The target was uL18, a protein of the large ribosomal subunit, from the Microgenomates group of bacteria.

Target sequence: MKKATKKTVKNYKRNRVVVFRSNQHIYVQIIDDSKGATLVSASDHEIKGTKNTEAQKLQETQKMQIARMVGKLLAEKAKKQKVGKAYFDRRGYKYHGRIKALAEGAREEGLDF

Its binding site lay across a β-sheet and the loops and helices around it. An 88-residue helical minibinder provided the starting point.

Starting binder sequence: GESPLDRLWDRAYNLMMYVQKRKGMTEEEIEEILRRARRMLRKLRRFLRRYERYGDDAFEDAIMDIEDAIELLELLIRQLERERREAQ

Computed backbone of the complex, before any changes:
Amino acid sequence: MKKATKKTVKNYKRNRVVVFRSNQHIYVQIIDDSKGATLVSASDHEIKGTKNTEAQKLQETQKMQIARMVGKLLAEKAKKQKVGKAYFDRRGYKYHGRIKALAEGAREEGLDF
Amino acid sequence: GESPLDRLWDRAYNLMMYVQKRKGMTEEEIEEILRRARRMLRKLRRFLRRYERYGDDAFEDAIMDIEDAIELLELLIRQLERERREAQ
């Protein structure tokens, strides 16, 4: 007996940007659901530091700045891999805080979603 | 992170990071990681069923965290299965 859970309606014509987060970490992938393949990914482990001036300008915490940098890194990798159009899959998360910062960083670096 | 669910999420994340840092894996290494990932997935699915039985809003955040960890492990498993097939 299986109860319904929240599920994203997948769009197999567009790549899916999926963010995973915990109190300690943030990780993002762009997925081609038609192939079940991760095209690019970026994690907080890849971030060496934050830009204090940018954080003050945007009124962001250090964790939010790290999320923004993860978004920028994702976009850089997506550009190199020529990843096509994508959509953002929040999967029930509210669009604020670290999730918003990551998405904004990716858009600033040119990721189309 | 202090809850059992937070710890499972972190373990799934760390397993994914371990795989992403490796350059090439033997078939034996892939199989071991698959076994670990599937074991964690079974645990998470049991937690999900338990929390869904309680119903409603009190457990919505826990259910979301469990569903996130499940998808992370499913993505890892699909990646490793693809790599194993392509090595053939």
């Amino acid at each position: 007996m299986k109860k319904a859970t929240k599920k994203t309606v997948k769009n197999y014509k567009r790549n899916r940007v999926v963010v995973f987060r915990s109190n300690q970490h943030i990780y993002v992938q762009i997925i081609d659901d038609s192939k079940g393949a991760t095209l690019v990914s970026a994690s907080d482990h890849e971030i060496k530091g934050t830009k204090n001036t940018e954080a003050q300008k945007l009124q962001e915490t250090q964790k939010m700045q790290i999320a923004r940098m993860v978004g920028k890194l994702l976009a850089e990798k997506a550009k190199k891999q020529k990843v096509g159009k994508a959509y953002f899959d929040r999967r029930g998360y509210k669009y604020h805080g670290r999730i918003k910062a990551l998405a904004e960083g990716a858009r600033e670096e040119g990721l189309d979603f | 992170g202090e809850s059992p669910l937070d710890r499972l999420w972190d373990r799934a994340y760390n397993l994914m990071m371990y795989v992403q840092k490796r350059k090439g894996m033997t078939e034996e290494e892939i199989e071991e990681i698959l076994r670990r990932a599937r074991r964690m997935l079974r645990k998470l699915r049991r937690f999900l069923r338990r929390y869904e039985r309680y119903g409603d809003d009190a457990f919505e955040d826990a259910i979301m965290d469990i569903e996130d960890a499940i998808e992370l492990l499913e993505l890892l498993i699909r990646q490793l299965e693809r790599e194993r097939r392509e090595a053939q």

On the target, Phe20, Tyr27 and Ile31 offered nonpolar surface, bordered by charged and polar residues such as Arg16, Ser22, Asn23, His45, Arg91 and Tyr93. The binder met this face with Trp9, Tyr13, Met16 and Met17 from its first helix, and with Met64, Asp68, Glu71, Leu72, Leu75 and Arg82 from its third. All structures and effects described here were predicted by a model, and none was checked by experiment. Each trial mutated the working design, the best binder found up to that point.

The first trial, E52A, left computed binding about where it had been. The binder's Glu52, in the second helix, had no lasting contact with the target, and neither did the alanine. The acidic side chain appeared dispensable, but removing it brought no benefit, and the starting sequence remained the working design.

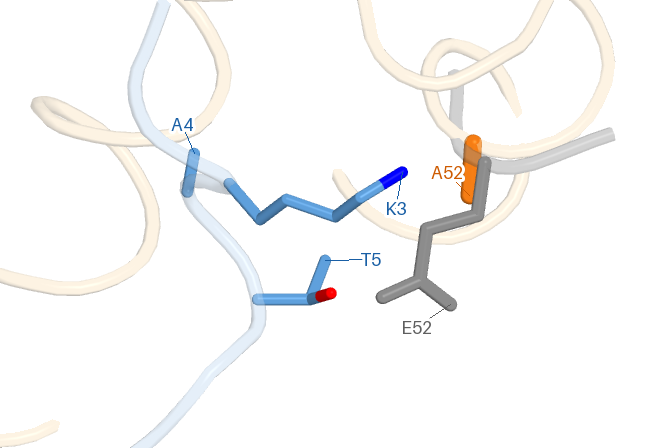
E52A near the target's Lys3, Ala4 and Thr5, with the old side chain in gray, the new one in orange and target residues in blue. Only one of the repeated predictions is pictured each time, with dashes for its possible hydrogen bonds; some don't hold up in repeat predictions, and the text doesn't count them.

With D68E, the binder was predicted to bind about as well as before. In its third helix, Asp68 had formed a salt bridge with the target's Arg91 and a hydrogen bond with Tyr93. Glutamate, longer by one methylene, preserved both and also reached the target's Phe20 and the backbone of Arg21. The added contacts yielded no net gain, perhaps because a more flexible side chain costs more to hold in place. Aspartate was retained.

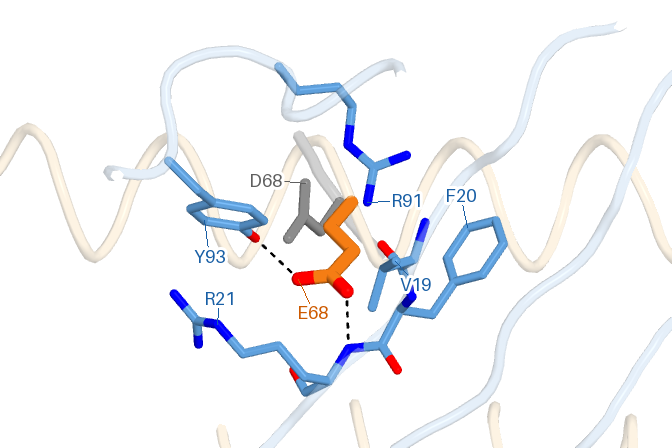
D68E with the target's Phe20, Arg21, Arg91 and Tyr93.

D10K made the design less likely to bind, by the model. Asp10, in the binder's first helix, had only grazed the target's Ser22, Gln24 and His25, and with lysine there the complex could not be placed reliably. A short carboxylate can accept hydrogen bonds from such polar neighbors, whereas lysine cannot and brings positive charge toward an already basic protein. Either difference may have mattered, and the mutation was discarded.

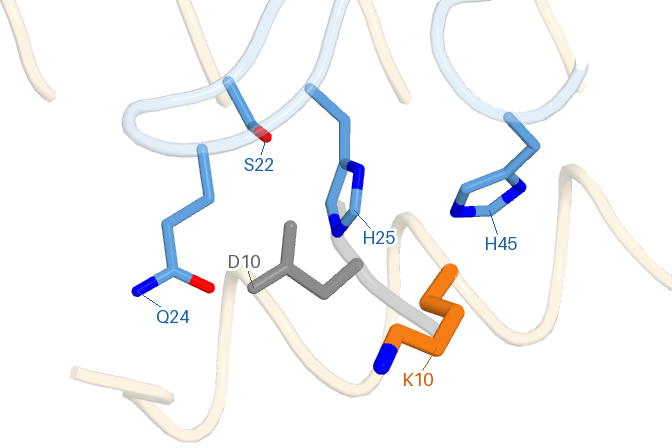
D10K beside the target's Ser22, Gln24, His25 and His45.

Computed binding was essentially unchanged by L48Y. Neither leucine nor tyrosine at this position in the binder's second helix engaged the target consistently. The larger aromatic side chain was accommodated, but it found no partner and was not adopted.

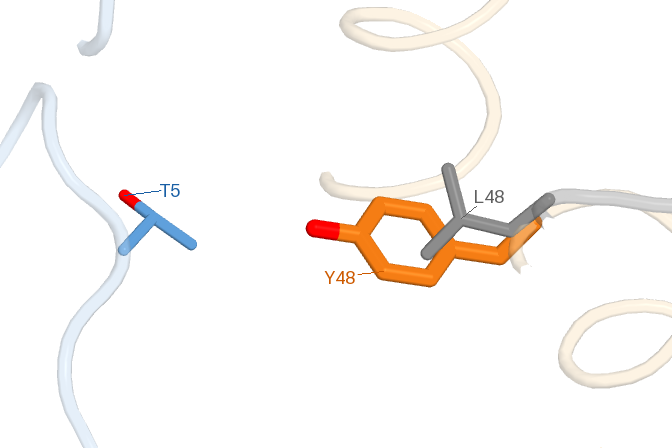
L48Y and the target's Thr5.

R53Q likewise made little difference to predicted binding. It removed a positive charge from the binder's second helix, at a position where neither the old nor the new residue held a contact with the target. The working design stayed as it was.

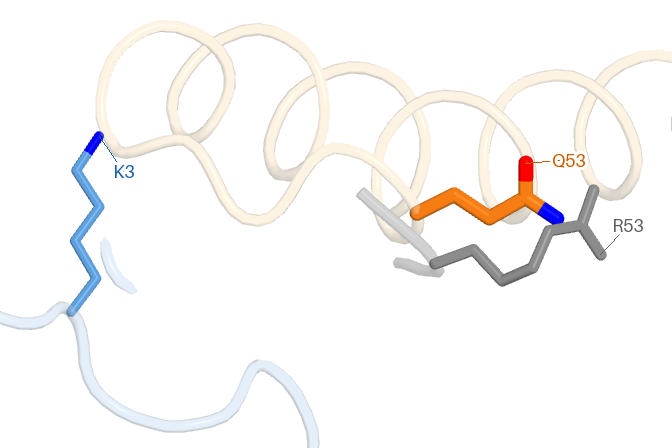
R53Q and the target's Lys3.

The pair D6A+E71D was predicted to bind worse. The binder's Asp6, in the first helix, had lightly touched the target's Asn23, while Glu71, in the third, had formed salt bridges with the target's Arg16 and Arg91 and rested against Phe20. The variant had no dependable binding geometry. Aspartate keeps the charge of glutamate with less reach, so it may have fallen short of the arginines, but the loss of the carboxylate at position 6 could also have contributed. Both mutations were dropped.

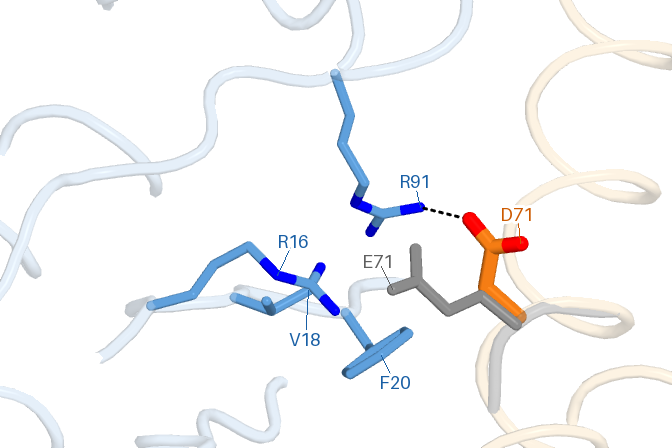
E71D, from D6A+E71D, with the target's Arg16, Val18, Phe20 and Arg91.

When the trial was R53D+E71D, computed binding again went down, and the model could not settle on an arrangement of the two proteins. The binder's Arg53 had no regular partner on the target and had already tolerated glutamine. Suspicion therefore fell on the shortened acid at position 71, which both unfavorable pairs shared. E71D was never tried alone, however, and aspartate at position 53 could have weakened the second helix. The pair was set aside.

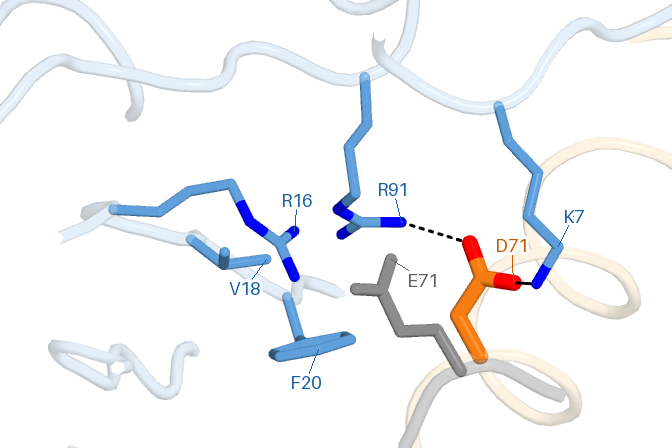
E71D, from R53D+E71D, with the target's Lys7, Arg16, Phe20 and Arg91.

L72A was predicted to bind about as tightly as the working design. The binder's Leu72, in the third helix, had lain against the target's Phe20 and Tyr27, whereas alanine only skimmed Phe20 and Gln29. Neighboring residues seemed to compensate: the binder's Met16 and Ala69 met the target's Phe20, and its Gln20 formed a hydrogen bond with the target's Ser41. Meanwhile the binder's Asp68 no longer leaned on Tyr93, and its Glu71 lost touch with Phe20 and Arg91. With one set of contacts exchanged for another and nothing gained overall, leucine stayed.

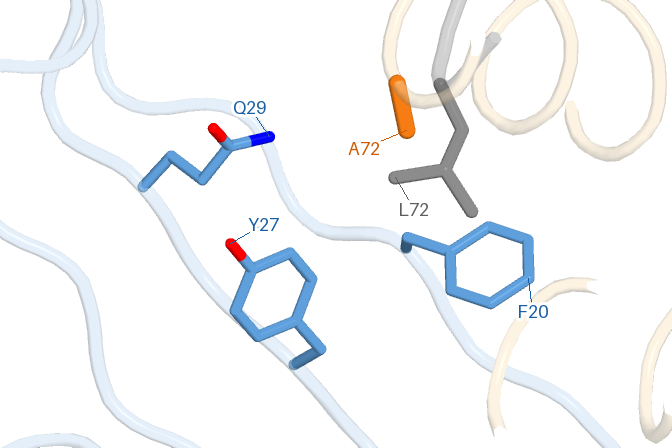
L72A facing the target's Phe20, Tyr27 and Gln29.

R78T had no appreciable effect on computed binding. Arginine and threonine at this position in the binder's third helix each made only glancing contact with the target's Gly36. Neither length nor positive charge seemed important at this edge of the site, and the mutation was not carried forward.

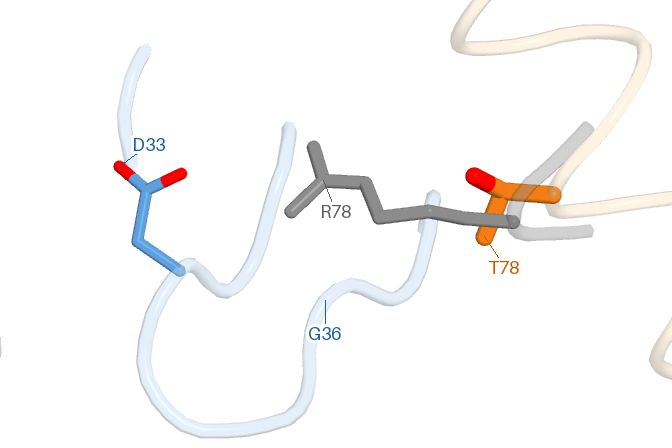
R78T near the target's Asp33 and Gly36.

After E52M, the design was about as likely to bind as before, by the model. Methionine reached from the binder's second helix to the target's Lys3, where glutamate had made no persistent contact. Touching a flexible lysine near the end of a chain probably buries little surface, and glutamate was kept.

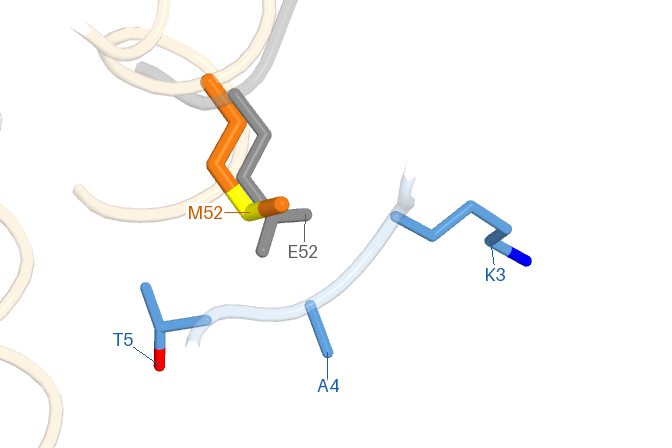
E52M with the target's Lys3, Ala4 and Thr5.

With L48P, computed binding went down. The binder's Leu48 had not been part of the interface, yet the proline variant could not be positioned on the target with any certainty. Proline lacks the backbone amide hydrogen that a helix needs. Since tyrosine had been tolerated here, the likely cause was a disrupted second helix and poorer support for the binding face. The mutation was rejected.

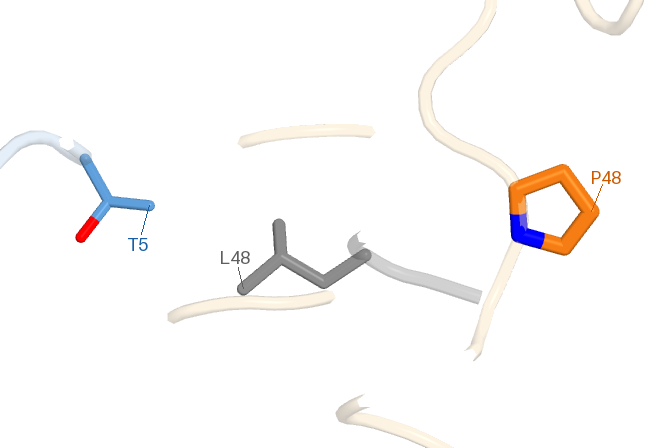
L48P, laid onto the earlier design's pose, with the target's Thr5.

D65I+E67K was predicted to bind better. In the binder's third helix, Asp65 had brushed the target's Tyr93 and Glu67 had brushed its Lys6, but neither replacement made a sustained contact. The contacts thus did not explain the gain. Removing two acids from an acid-rich stretch might have eased repulsion within the helix, although the share of each mutation was unknown. Both entered the working design.

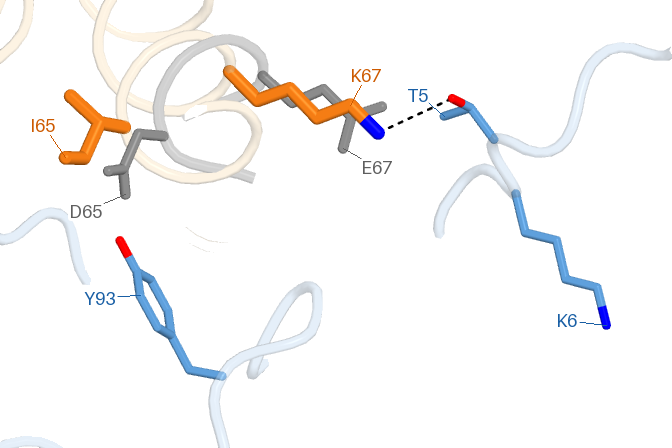
D65I+E67K with the target's Thr5, Lys6 and Tyr93.

On that background, D6E raised computed binding further. The binder's Asp6 had scarcely reached the target's Asn23, whereas glutamate settled against it. At the far end of the interface, the binder's Arg82 also regained its contact with the target's Ala37. The extra methylene plausibly let the same acidic group reach this polar loop more comfortably, and Glu6 became part of the working design.

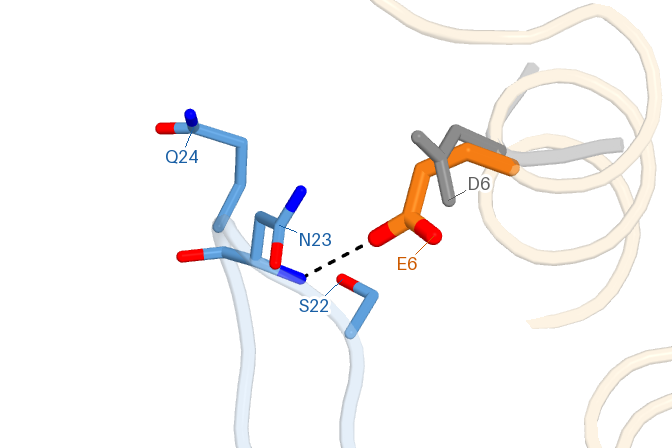
D6E beside the target's Ser22, Asn23 and Gln24.

The same position was then changed by E6F, which was predicted to bind more weakly. Phenylalanine lay against the target's Ser22 instead of Asn23. Its ring supplied bulk but no hydrogen-bonding group, suggesting that this loop rewarded polarity as well as reach. The working design kept Glu6.

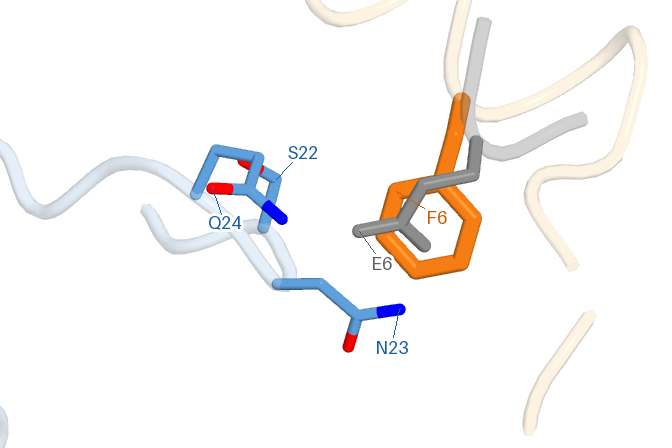
E6F beside the target's Ser22, Asn23 and Gln24.

Computed binding fell sharply with Q20N+L75M. At position 20 in the binder's first helix, asparagine merely grazed the target's Tyr27, as glutamine had. The visible change was in the third helix, where Leu75 had fitted against the target's Phe20 and Ile31 and methionine made only faint contact with Gln29. The binder's Arg78 and Arg82 also lost their hold on the target's Gly36 and Ala37. Branched leucine may have anchored this end of the helix better than flexible methionine, though asparagine, a poorer helix former than glutamine, could have added to the loss. Neither mutation was kept.

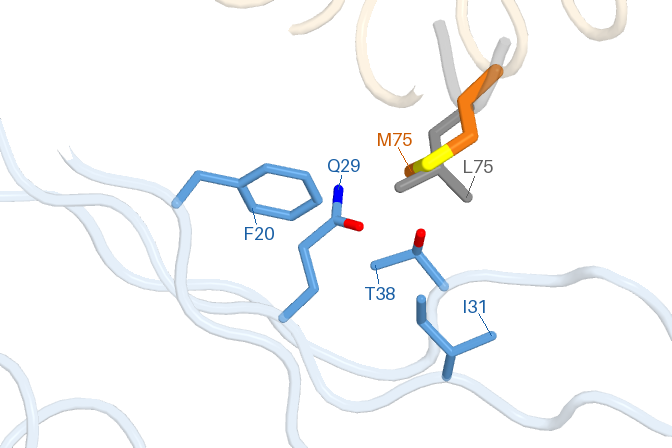
L75M, from Q20N+L75M, with the target's Phe20, Gln29, Ile31 and Thr38.

M16Q+L75V was also predicted to bind worse. Glutamine at the binder's position 16 maintained methionine's contact with the target's Tyr27, although with a more polar side chain. Valine at position 75 gave up leucine's close fit for slight contacts with the target's Gln29, Ile31, Gly36 and Thr38, and the binder's Arg82 lost its hydrogen bond to the backbone of Gly36. Valine was probably too short for this patch. Both pairs pointed toward leucine without isolating its effect, and the working design was unchanged.

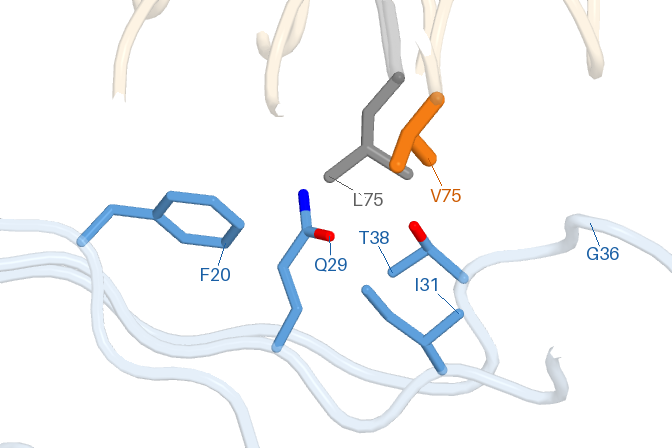
L75V, from M16Q+L75V, with the target's Phe20, Gln29, Ile31, Gly36 and Thr38.

W9M was predicted to bind far more tightly. In the binder's first helix, Trp9 had spread across the target's Phe20, Arg21, Ser22 and His25, while methionine touched only Phe20. The binder shifted on the target, bringing its Tyr13 and Met16 onto Phe20 and its Lys21 against His45. In exchange, the binder's Asp68 and Glu71 lost their salt bridges with the target's Arg91, and Glu71 left Phe20. The rigid indole may have propped the first helix away from a better fit, which the slimmer methionine allowed. The mutation was kept.

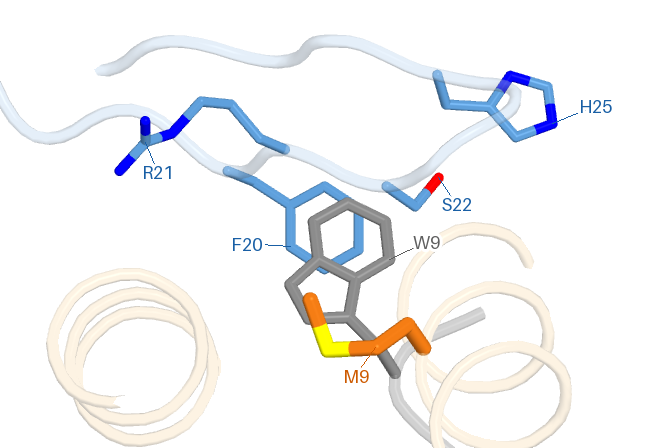
W9M with the target's Phe20, Arg21, Ser22 and His25.

The best design overall carried D6E+W9M+D65I+E67K. It was predicted to bind far better than the starting binder, and its interface was modelled with confidence.

Final binder sequence: GESPLERLMDRAYNLMMYVQKRKGMTEEEIEEILRRARRMLRKLRRFLRRYERYGDDAFEDAIMIIKDAIELLELLIRQLERERREAQ

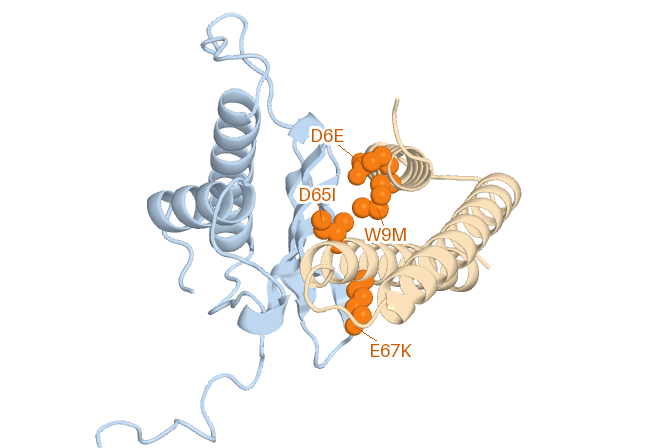
The whole final complex, with the target in pale blue, the binder in pale orange and the side chains that differ from the start as orange spheres.

For this target, the predictions favored nonpolar side chains gathered around Phe20, supplied in the final binder by Met9, Tyr13, Met16, Ala69 and Leu72. The binder's Tyr13, Met16 and Met17 covered the target's Tyr27, with Tyr13 also hydrogen bonding to Asp44 and the backbone of His45. Toward the edges, the binder's Leu75 met the target's Ile31, its Met64 met Gly92 and Tyr93, and its Ile65 now lay against Arg21. Fit appeared to matter more than size: position 9 did much better with methionine than with tryptophan, and position 72 tolerated alanine.

Around this core, the modelled interface favored acidic side chains. The binder's Glu6 hydrogen bonded to the backbone of the target's Asn23, its Asp10 to Ser22 and its Asp68 to Tyr93. Its Asp61 and Glu71 paired with the target's Arg21 and Arg16, respectively, although Glu71 also sat near the like-charged Asp33. The predictions argued against phenylalanine at binder position 6, lysine at 10 and proline at 48 in the supporting helix. Less directly, because the evidence came from paired mutations, they also argued against shortening Glu71 or replacing Leu75 with methionine or valine.